# Designing an antibody Fv against a bacterial amino acid-binding protein

The target is an amino acid-binding protein from the Terrabacteria group, possibly a single domain of it. The site is a surface rich in glutamate and proline, made of loops, short helical segments and an exposed strand.

Target sequence: MQSLKLSVLPEKYAVWRLSPEEPVPGPVLQGAGFLSITKTNKELSIVCREELVPEHSVTESGWRILKVAGPLDFSLTGILAGLGQPLARQGISIFALSTYNTDYLLVKEEKLDATIAVLKGEGHQFL

Starting antibody Fv: VH: EVQLVESGGGLVQPGRSLRLSCAASGFTTSGYYSHWVRQAPGKGLEWVSGIRSAGDYSDYADSVKGRFTISRDNAKNSLYLQMNSLRAEDTALYYCAKGSRVSRSTGKLDYYWGQGTLVTVSS VL: DIQMTQSPSSLSASVGDRVTITCRASQSVFSRLNWFQHKPGKAPKLLIYGASNLQSGVPSRFSGSGSGTDFTLTISSLQPEDFATYYCQQVFFGGPRTFGQGTKLEIK

Predicted structure:
Amino acid sequence: MQSLKLSVLPEKYAVWRLSPEEPVPGPVLQGAGFLSITKTNKELSIVCREELVPEHSVTESGWRILKVAGPLDFSLTGILAGLGQPLARQGISIFALSTYNTDYLLVKEEKLDATIAVLKGEGHQFL
Amino acid sequence: EVQLVESGGGLVQPGRSLRLSCAASGFTTSGYYSHWVRQAPGKGLEWVSGIRSAGDYSDYADSVKGRFTISRDNAKNSLYLQMNSLRAEDTALYYCAKGSRVSRSTGKLDYYWGQGTLVTVSS
Amino acid sequence: DIQMTQSPSSLSASVGDRVTITCRASQSVFSRLNWFQHKPGKAPKLLIYGASNLQSGVPSRFSGSGSGTDFTLTISSLQPEDFATYYCQQVFFGGPRTFGQGTKLEIK
Repeated sequence: MQSLKLSVLPEKYAVWRLSPEEPVPGPVLQGAGFLSITKTNKELSIVCREELVPEHSVTESGWRILKVAGPLDFSLTGILAGLGQPLARQGISIFALSTYNTDYLLVKEEKLDATIAVLKGEGHQFL
Repeated sequence: EVQLVESGGGLVQPGRSLRLSCAASGFTTSGYYSHWVRQAPGKGLEWVSGIRSAGDYSDYADSVKGRFTISRDNAKNSLYLQMNSLRAEDTALYYCAKGSRVSRSTGKLDYYWGQGTLVTVSS
Repeated sequence: DIQMTQSPSSLSASVGDRVTITCRASQSVFSRLNWFQHKPGKAPKLLIYGASNLQSGVPSRFSGSGSGTDFTLTISSLQPEDFATYYCQQVFFGGPRTFGQGTKLEIK
């Protein structure tokens, strides 16, 4: 049984990037809300509230975040797959993130109601 | 149609204060970083101040720090510059400018300027 | 504050010429560099953002290059409407968004 409890974070979020060596702006680091920073050799990928993104940044805006109630045991399998597969069948694009404690799922704002309906139909609860 | 219209310029004596306004129409200014840029007679462009779209962070050129205050009122779609302790070297044409993020899907950047409002500081 | 130095401060050129203008930052601004065109009596116009990206509606004869501290604006074949003053501006985070002193491009 993989019935999960999810919540929707209240604000809109953006996915954007910097070059790997570029410093993250202080206002982004100090801003309230969810912040994800992933560094690779090619990019510094950032998820933050969309109003925190600096001007002239190339940005994918209009995301909403679903949080899985955690903490999740590292031995659990199929959490993101169980969320993502039903959404993919409905043509809903996602952006997925994992943290030490839990998983997060990003969907476009215009797909949020459909996402909630699909995931409720899979037996998940929304808080 | 998008417009930025500055107002509040004029002739003022040194040591006095003036408040500039920039009214935006044809778009919502949330999501835009907003700037004041000035040009003194015979000189180049000088960045004066900027404020993030949420209004939670602002910055100033050293030449105006402590004397000028930038603010925004998103309900009125307006940007302000309070200029205190004005000096002769503050004489300039003051522009309002606003820039957006770049849409990844379209590559589009919105960047708008007003026509400027003249401030003359003279005894 | 990051100082921006443009070169040259002025130049004369003929229609059809290739023109280059350079801009140097006192410290790295990565690719956070804009180029503007400014004509008397008009508002400035954004040409290039992010060092090399052409703004919508700007002719393809304009191009930008560089990163870090050294940047170049190129006009590949000068047109009569290109006579203006050109400015670079760094838009790096955490400080003033400083302009270069400008380059006045005049008809020869």

Every structure and outcome here reflects a computer model's view of the interface, and none is a laboratory result. Binder positions carry H: for the heavy chain or L: for the light chain, and residues without a prefix belong to the target. Numbering runs sequentially along each chain. Each variant is built on, and compared with, the reference: the best design so far.

## The target's loops and proline-rich patches

H:Tyr33 packs on Glu55, H:Ser103 grazes Thr59, and L:Phe30 lies against Glu21, Glu22 and Pro23. Is combining H:Y33W, H:S103R and L:F30N beneficial, detrimental or neutral? Detrimental, by prediction, and the complex cannot be placed reliably. Losing the phenylalanine's broad face may matter, but so may either bulkier heavy-chain residue.

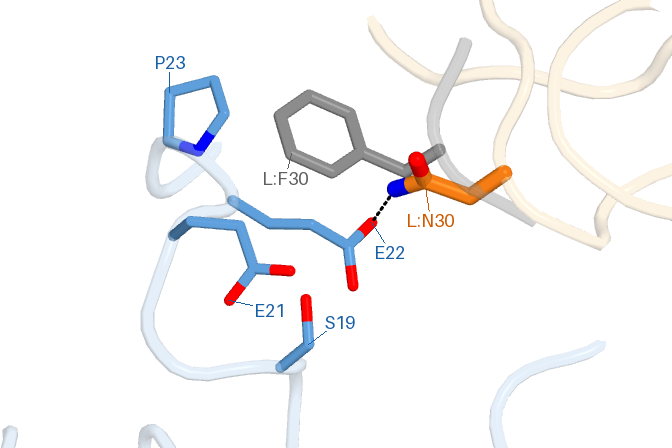
L:F30N is shown with Ser19, Glu21, Glu22 and Pro23, with the old side chain gray, the new one orange and target residues blue. These views use one predicted model apiece and draw its polar contacts as dashes; only those that persist from model to model count as bonds in the text.

H:Val102, in CDR-H3, packs on His56, Ser57 and Val58, while its backbone hydrogen-bonds with those of Ser57 and Thr59. Does H:V102I enhance affinity, reduce it or leave it alone? The predicted effect is neutral, so the reference stays. Isoleucine repeats valine's contacts, probably because both are nonpolar, β-branched and suited to strand-like pairing.

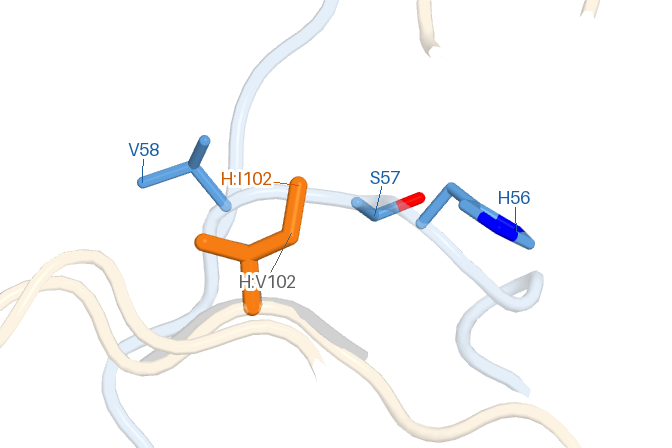
H:V102I is shown with His56, Ser57 and Val58.

H:Ser53 hydrogen-bonds to the Glu51 backbone, and L:Arg32 forms a salt bridge with Glu22 and a hydrogen bond to Ser57. What is the expected outcome of H:S53N with L:R32G? Probably greatly diminished binding. No dependable pose emerges. Glycine cannot replace arginine's polar contacts, a plausible cause, although the asparagine may contribute.

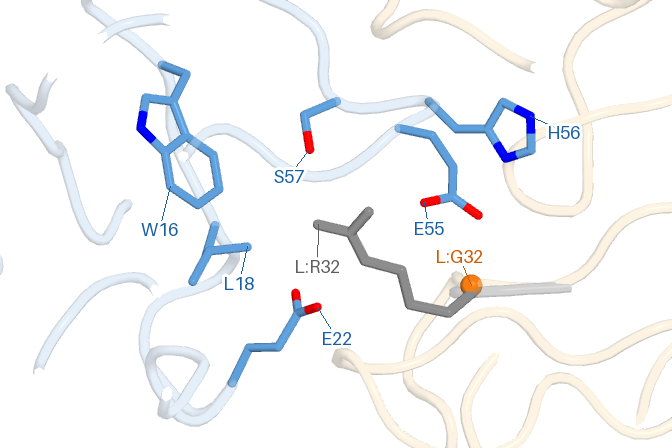
L:R32G, laid onto the earlier design's pose, is shown with Trp16, Leu18, Glu22, Glu55, His56 and Ser57.

H:Tyr57 rests on Pro27, H:Val102 on His56 through Val58, and L:Arg32 links Glu22 and Ser57. What would you expect from H:Y57R, H:V102I and L:R32L together? Expect much weaker binding, with an uncertain pose. Isoleucine alone is tolerated, so suspicion falls on losing the aromatic ring against proline, the salt bridge, or both.

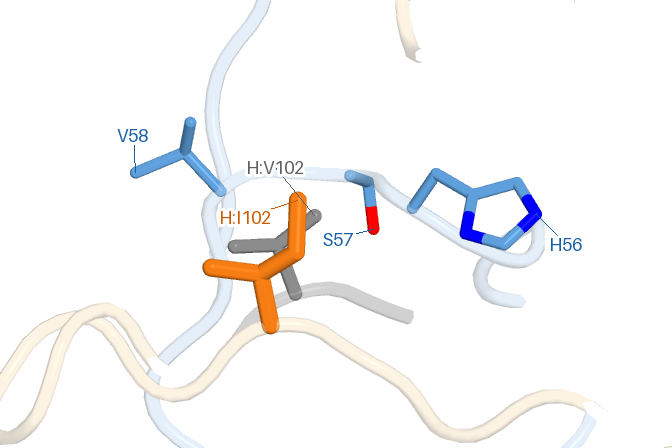
H:V102I is shown with His56, Ser57 and Val58.

H:Arg52 also packs on Pro27, while H:Val102 lies along His56 through Val58. Is H:R52T with H:V102E a gain or a loss? Seemingly a large loss in predicted binding, and the model finds no convincing arrangement. The pair removes a positive charge and adds a negative one, which likely suits this acidic surface poorly.

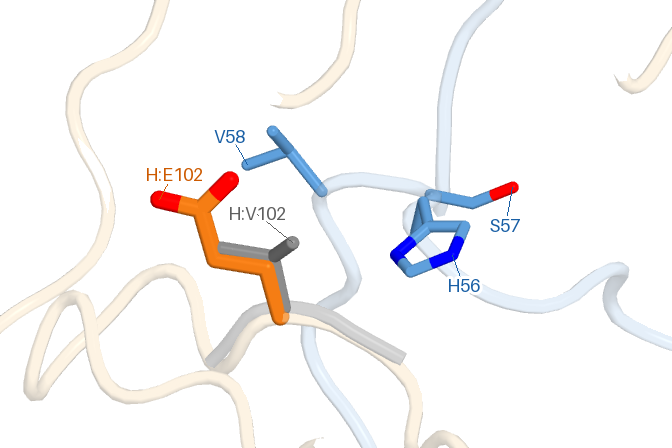
H:V102E is shown with His56, Ser57 and Val58.

## CDR-H3 along the target's strand

H:Arg104 packs on Val58 and Glu60 and pairs with Thr59 backbone to backbone, while H:Tyr111 touches His56. Are H:R104I and H:Y111D together helpful, harmful or neutral? Harmful, according to the prediction, which leaves the binding geometry unresolved. The binder again becomes more negative and also loses a ring beside His56, and either change could be responsible.

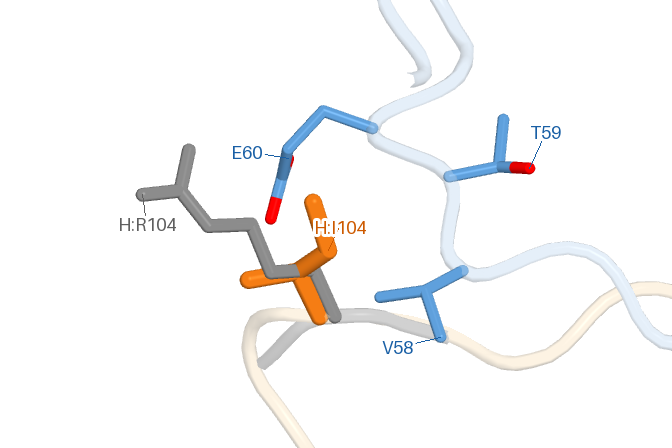
H:R104I is shown with Val58, Thr59 and Glu60.

H:Arg101 hydrogen-bonds to the Glu50 backbone and packs on Val53 and Thr59. How would you classify the effect of H:R101K on affinity? Neutral in the model, and the substitution is not kept. Lysine preserves these contacts, suggesting that a long side chain with a hydrogen-bond donor at its tip is enough here.

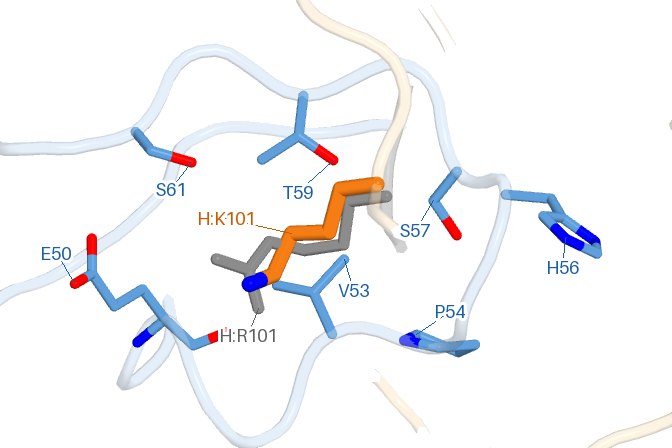
H:R101K is shown with Glu50, Val53, Pro54, His56, Ser57, Thr59 and Ser61.

H:Val102 sits against His56 through Val58, and H:Ser105 only brushes Glu60. What outcome is likely for H:V102H with H:S105K? Probably diminished binding, with no trustworthy pose. A polar ring may fit poorly where valine and isoleucine both sit well, though the lysine's part is unknown.

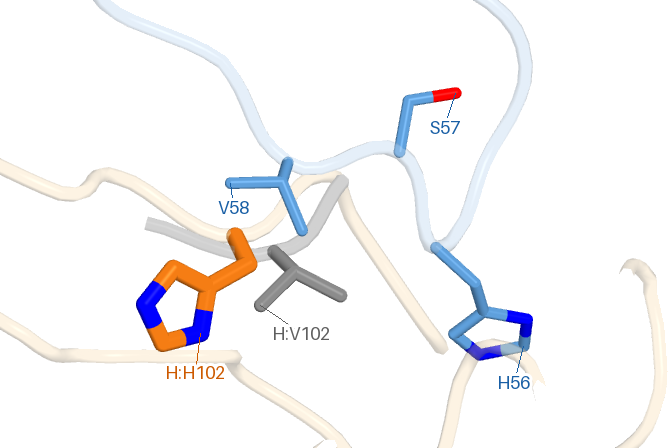
H:V102H is shown with His56, Ser57 and Val58.

## Around Glu55, His56 and Ser57

L:Arg32 reaches from CDR-L1 to Glu22 and Ser57. What would you expect from L:R32T alone? Expect far weaker binding, as the model no longer settles on a complex. This variant isolates the arginine's importance. Threonine is presumably too short to span these partners, and it has no charge to offer Glu22.

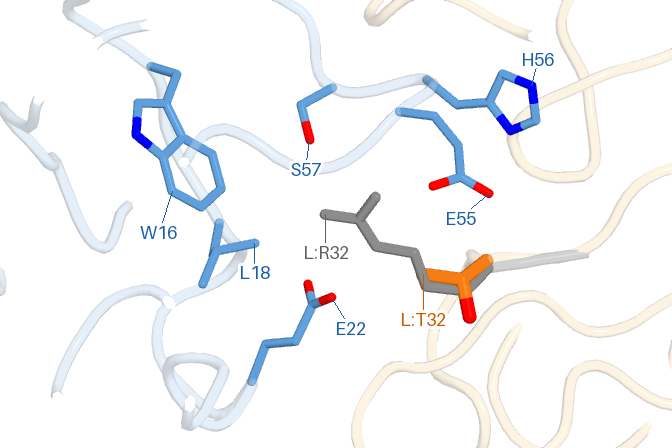
L:R32T, laid onto the earlier design's pose, is shown with Trp16, Leu18, Glu22, Glu55, His56 and Ser57.

H:Asp56 makes slight contact with Leu52, as H:Gly99 does with Glu55. Would you call H:D56N with H:G99S a gain or a loss? Seemingly a gain in predicted binding, and this variant becomes the reference. H:Asn56 has no lasting target contact, H:Ser99 grazes Glu55 and His56, and L:Val91 now packs on His56. These small shifts explain little. Removing a negative charge may help, or serine may steady CDR-H3.

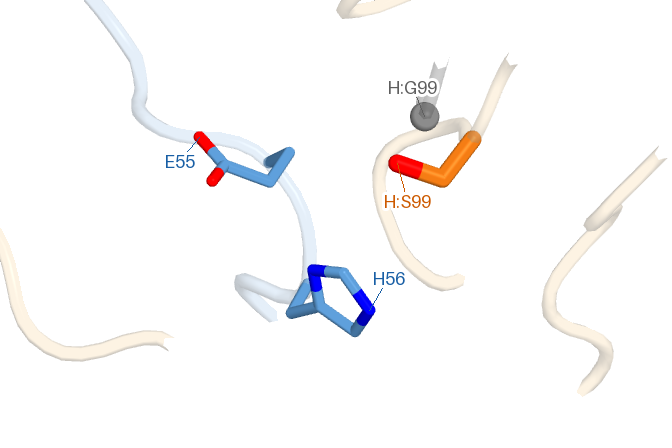
H:G99S is shown with Glu55 and His56.

H:Ser100 shares a backbone hydrogen bond with His56, H:Ser103 skims Thr59, and H:Leu109 packs on His56. Is the set H:S100H, H:S103T and H:L109R beneficial, detrimental or neutral? Strongly detrimental, as modelled, and the pose becomes doubtful. Larger polar side chains may crowd His56, though no single substitution can be blamed. Added positive charge is evidently no guarantee of improvement.

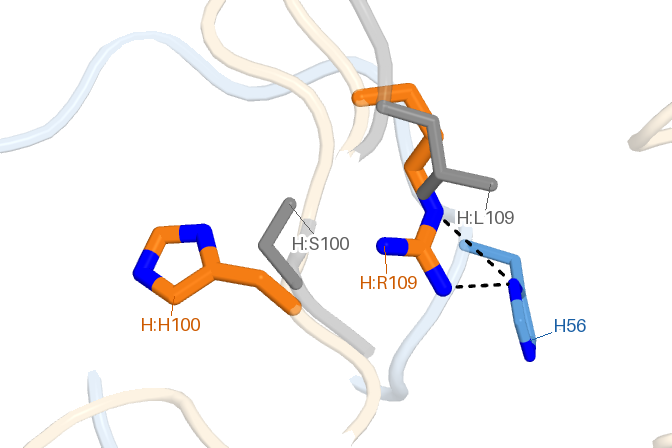
H:S100H and H:L109R are shown with His56.

H:Val102 still packs on His56, Ser57 and Val58, but the reference now carries H:Asn56 and H:Ser99. Is H:V102I enhancing, neutral or detrimental here? Enhancing, by prediction, and it joins the reference. Isoleucine keeps the backbone pairing and the packing on His56 and Val58, though not on Ser57, and L:Arg32 gains a hydrogen bond to the His56 backbone. Since the same substitution is neutral in the starting design, its value appears to depend on its surroundings.

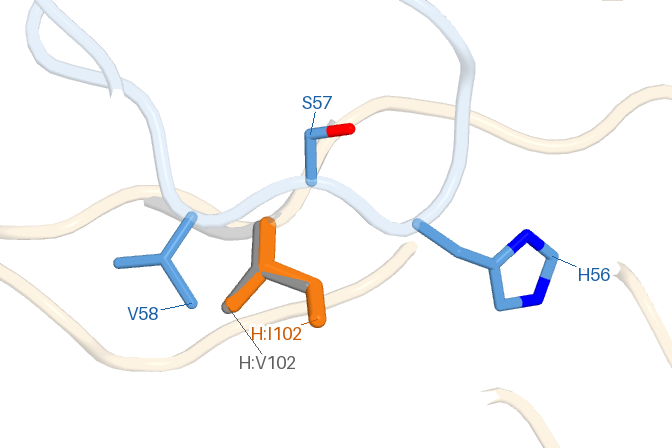
H:V102I is shown with His56, Ser57 and Val58.

H:Ser103 hardly touches Thr59, whereas L:Arg32 now engages Glu22, Ser57 and the backbones of Glu55 and His56. What is the expected outcome of H:S103Y with L:R32S? Probably sharply diminished binding, without a credible pose. Given the threonine result, losing the arginine is likely sufficient, so little can be said about the tyrosine.

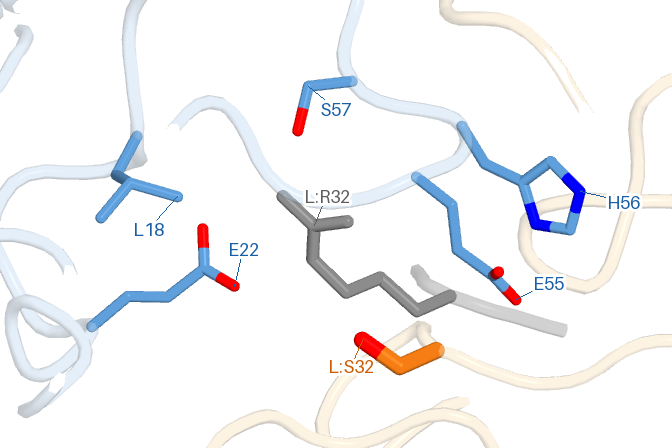
L:R32S is shown with Leu18, Glu22, Glu55, His56 and Ser57.

## The CDR-L3 and CDR-H3 contacts

L:Phe93 covers Pro23, Pro25 and Pro54, L:Gly95 has no regular target contact, and L:Arg97 forms a salt bridge with Glu55. What would you expect from L:F93L, L:G95T and L:R97K? Expect much weaker binding. Leucine retains Pro25 and Pro54, threonine stays clear of the target, and lysine only grazes Glu55.

Nearby, H:Ser99 gains a hydrogen bond to His56 while L:Asn34 loses one, and L:Arg32 adds packing on Glu22 but loses its bond to Ser57. The missing salt bridge and aromatic face are plausible causes, though replacing glycine could also distort the loop.

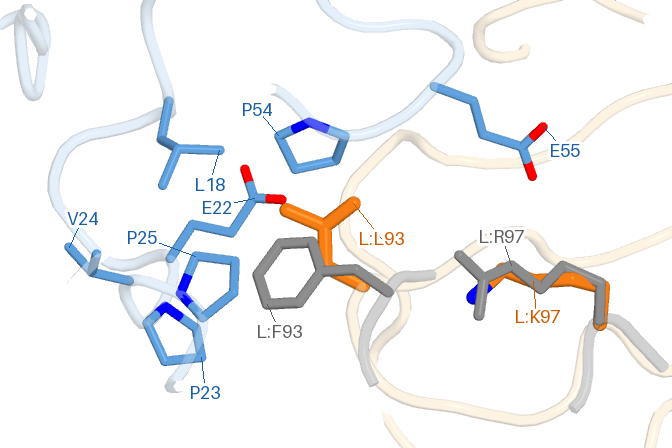
L:F93L and L:R97K are shown with Leu18, Glu22, Pro23, Val24, Pro25, Pro54 and Glu55.

H:Arg101 hydrogen-bonds to the Glu50 backbone and packs on Glu50, Val53 and Thr59. Is H:R101F a gain or a loss? Seemingly a loss in computed affinity. Phenylalanine keeps the packing and extends it to Ser61, but cannot make the hydrogen bond, and L:Arg32 loses its bond to the His56 backbone. Extra nonpolar contact apparently does not replace a charged donor.

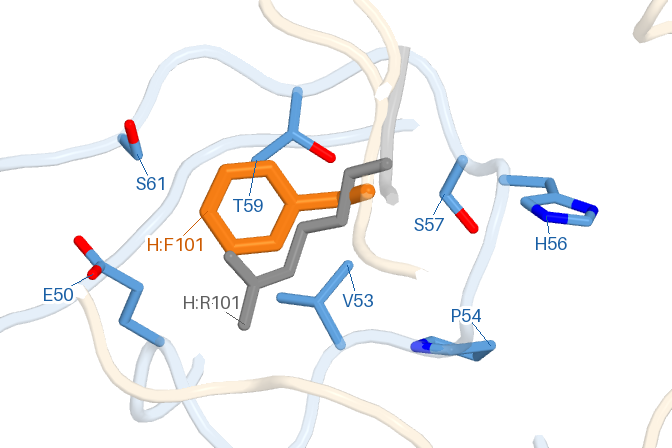
H:R101F is shown with Glu50, Val53, Pro54, His56, Ser57, Thr59 and Ser61.

H:Arg101 holds the Glu50 backbone, H:Ser105 lightly touches Glu60, and L:Phe92 packs on Pro23. Do H:R101K, H:S105R and L:F92G help, harm or make no difference? They are predicted to harm binding. Lysine keeps its packing but this time misses the hydrogen bond, arginine only brushes Glu60, and glycine leaves Pro23.

H:Tyr33 and H:His35 gain contacts along Val53 through Glu55, but L:Arg32 loses bonds to His56 and Ser57, and L:Val91 slips off His56. Removing the ring may loosen the light chain's hold, although the substitutions cannot be separated.

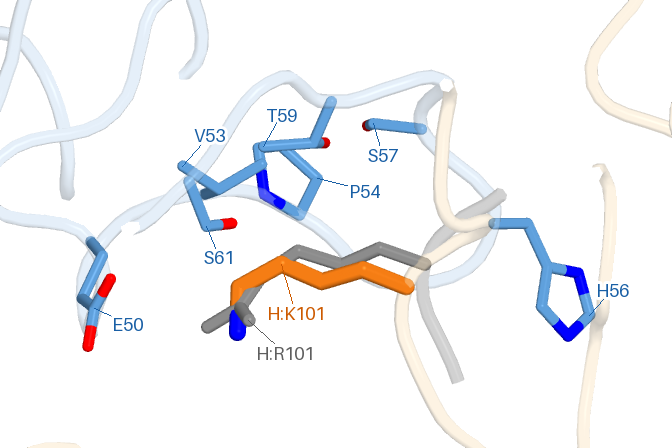
H:R101K is shown with Glu50, Val53, Pro54, His56, Ser57, Thr59 and Ser61.

H:Arg104 lies along Val58 through Glu60, H:Leu109 packs on His56, and L:Phe93 covers Pro23, Pro25 and Pro54. How would you classify H:R104H, H:L109Y and L:F93W together? Enhancing, in the prediction, and all are carried forward. Histidine preserves the strand contacts, tyrosine packs on His56 as H:Tyr111 lets go, and tryptophan covers Pro25 and Pro54 but not Pro23.

H:Arg52 gains a hydrogen bond to the Glu51 backbone, and the L:Gly50 backbone gains one to His56. Broad rings may suit histidine and proline well, but the credit belongs to the set.

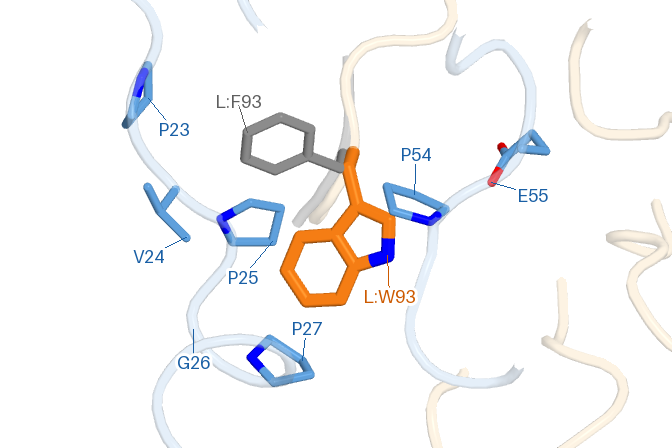
L:F93W is shown with Pro23, Val24, Pro25, Gly26, Pro27, Pro54 and Glu55.

## The whole interface

The best design carries H:D56N, H:G99S, H:V102I, H:R104H, H:L109Y and L:F93W. It is predicted to bind far better than the starting design, with a confidently modelled interface.

Final sequence: VH: EVQLVESGGGLVQPGRSLRLSCAASGFTTSGYYSHWVRQAPGKGLEWVSGIRSAGNYSDYADSVKGRFTISRDNAKNSLYLQMNSLRAEDTALYYCAKSSRISHSTGKYDYYWGQGTLVTVSS VL: DIQMTQSPSSLSASVGDRVTITCRASQSVFSRLNWFQHKPGKAPKLLIYGASNLQSGVPSRFSGSGSGTDFTLTISSLQPEDFATYYCQQVFWGGPRTFGQGTKLEIK

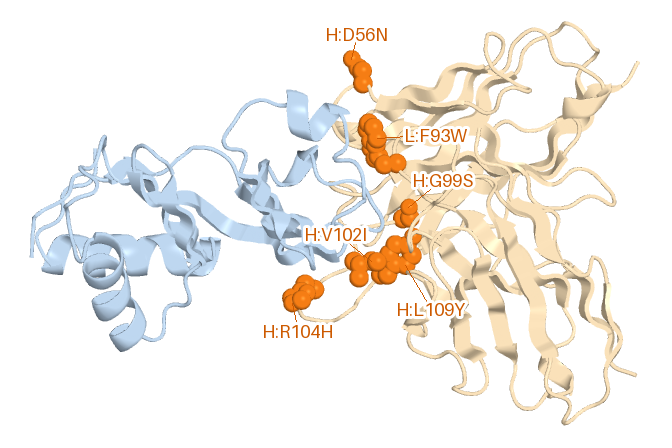
The final complex shows the target in pale blue, the binder in pale orange and side chains that differ from the start as orange spheres.

The predictions most clearly favor arginine at L:32, linking Glu22 to the stretch from Glu55 to Ser57. Every variant that replaces it fares far worse. They also favor a CDR-H3 that pairs its backbone with His56, Ser57 and Thr59, with a β-branched hydrophobic residue at H:102 and a long, positive hydrogen-bond donor at H:101. Histidine can stand in for arginine at H:104.

Support for the remaining preferences comes only from combined substitutions. These point to arginine at L:97 for Glu55, aromatic rings at L:30, L:92, L:93 and H:57 against the prolines, and a small residue at H:100 with leucine or tyrosine at H:109 beside His56.

The predictions argue against adding acidic residues near this glutamate-rich site, crowding His56 with large polar side chains, stripping rings from the proline patches, and trading the donor at H:101 for packing alone.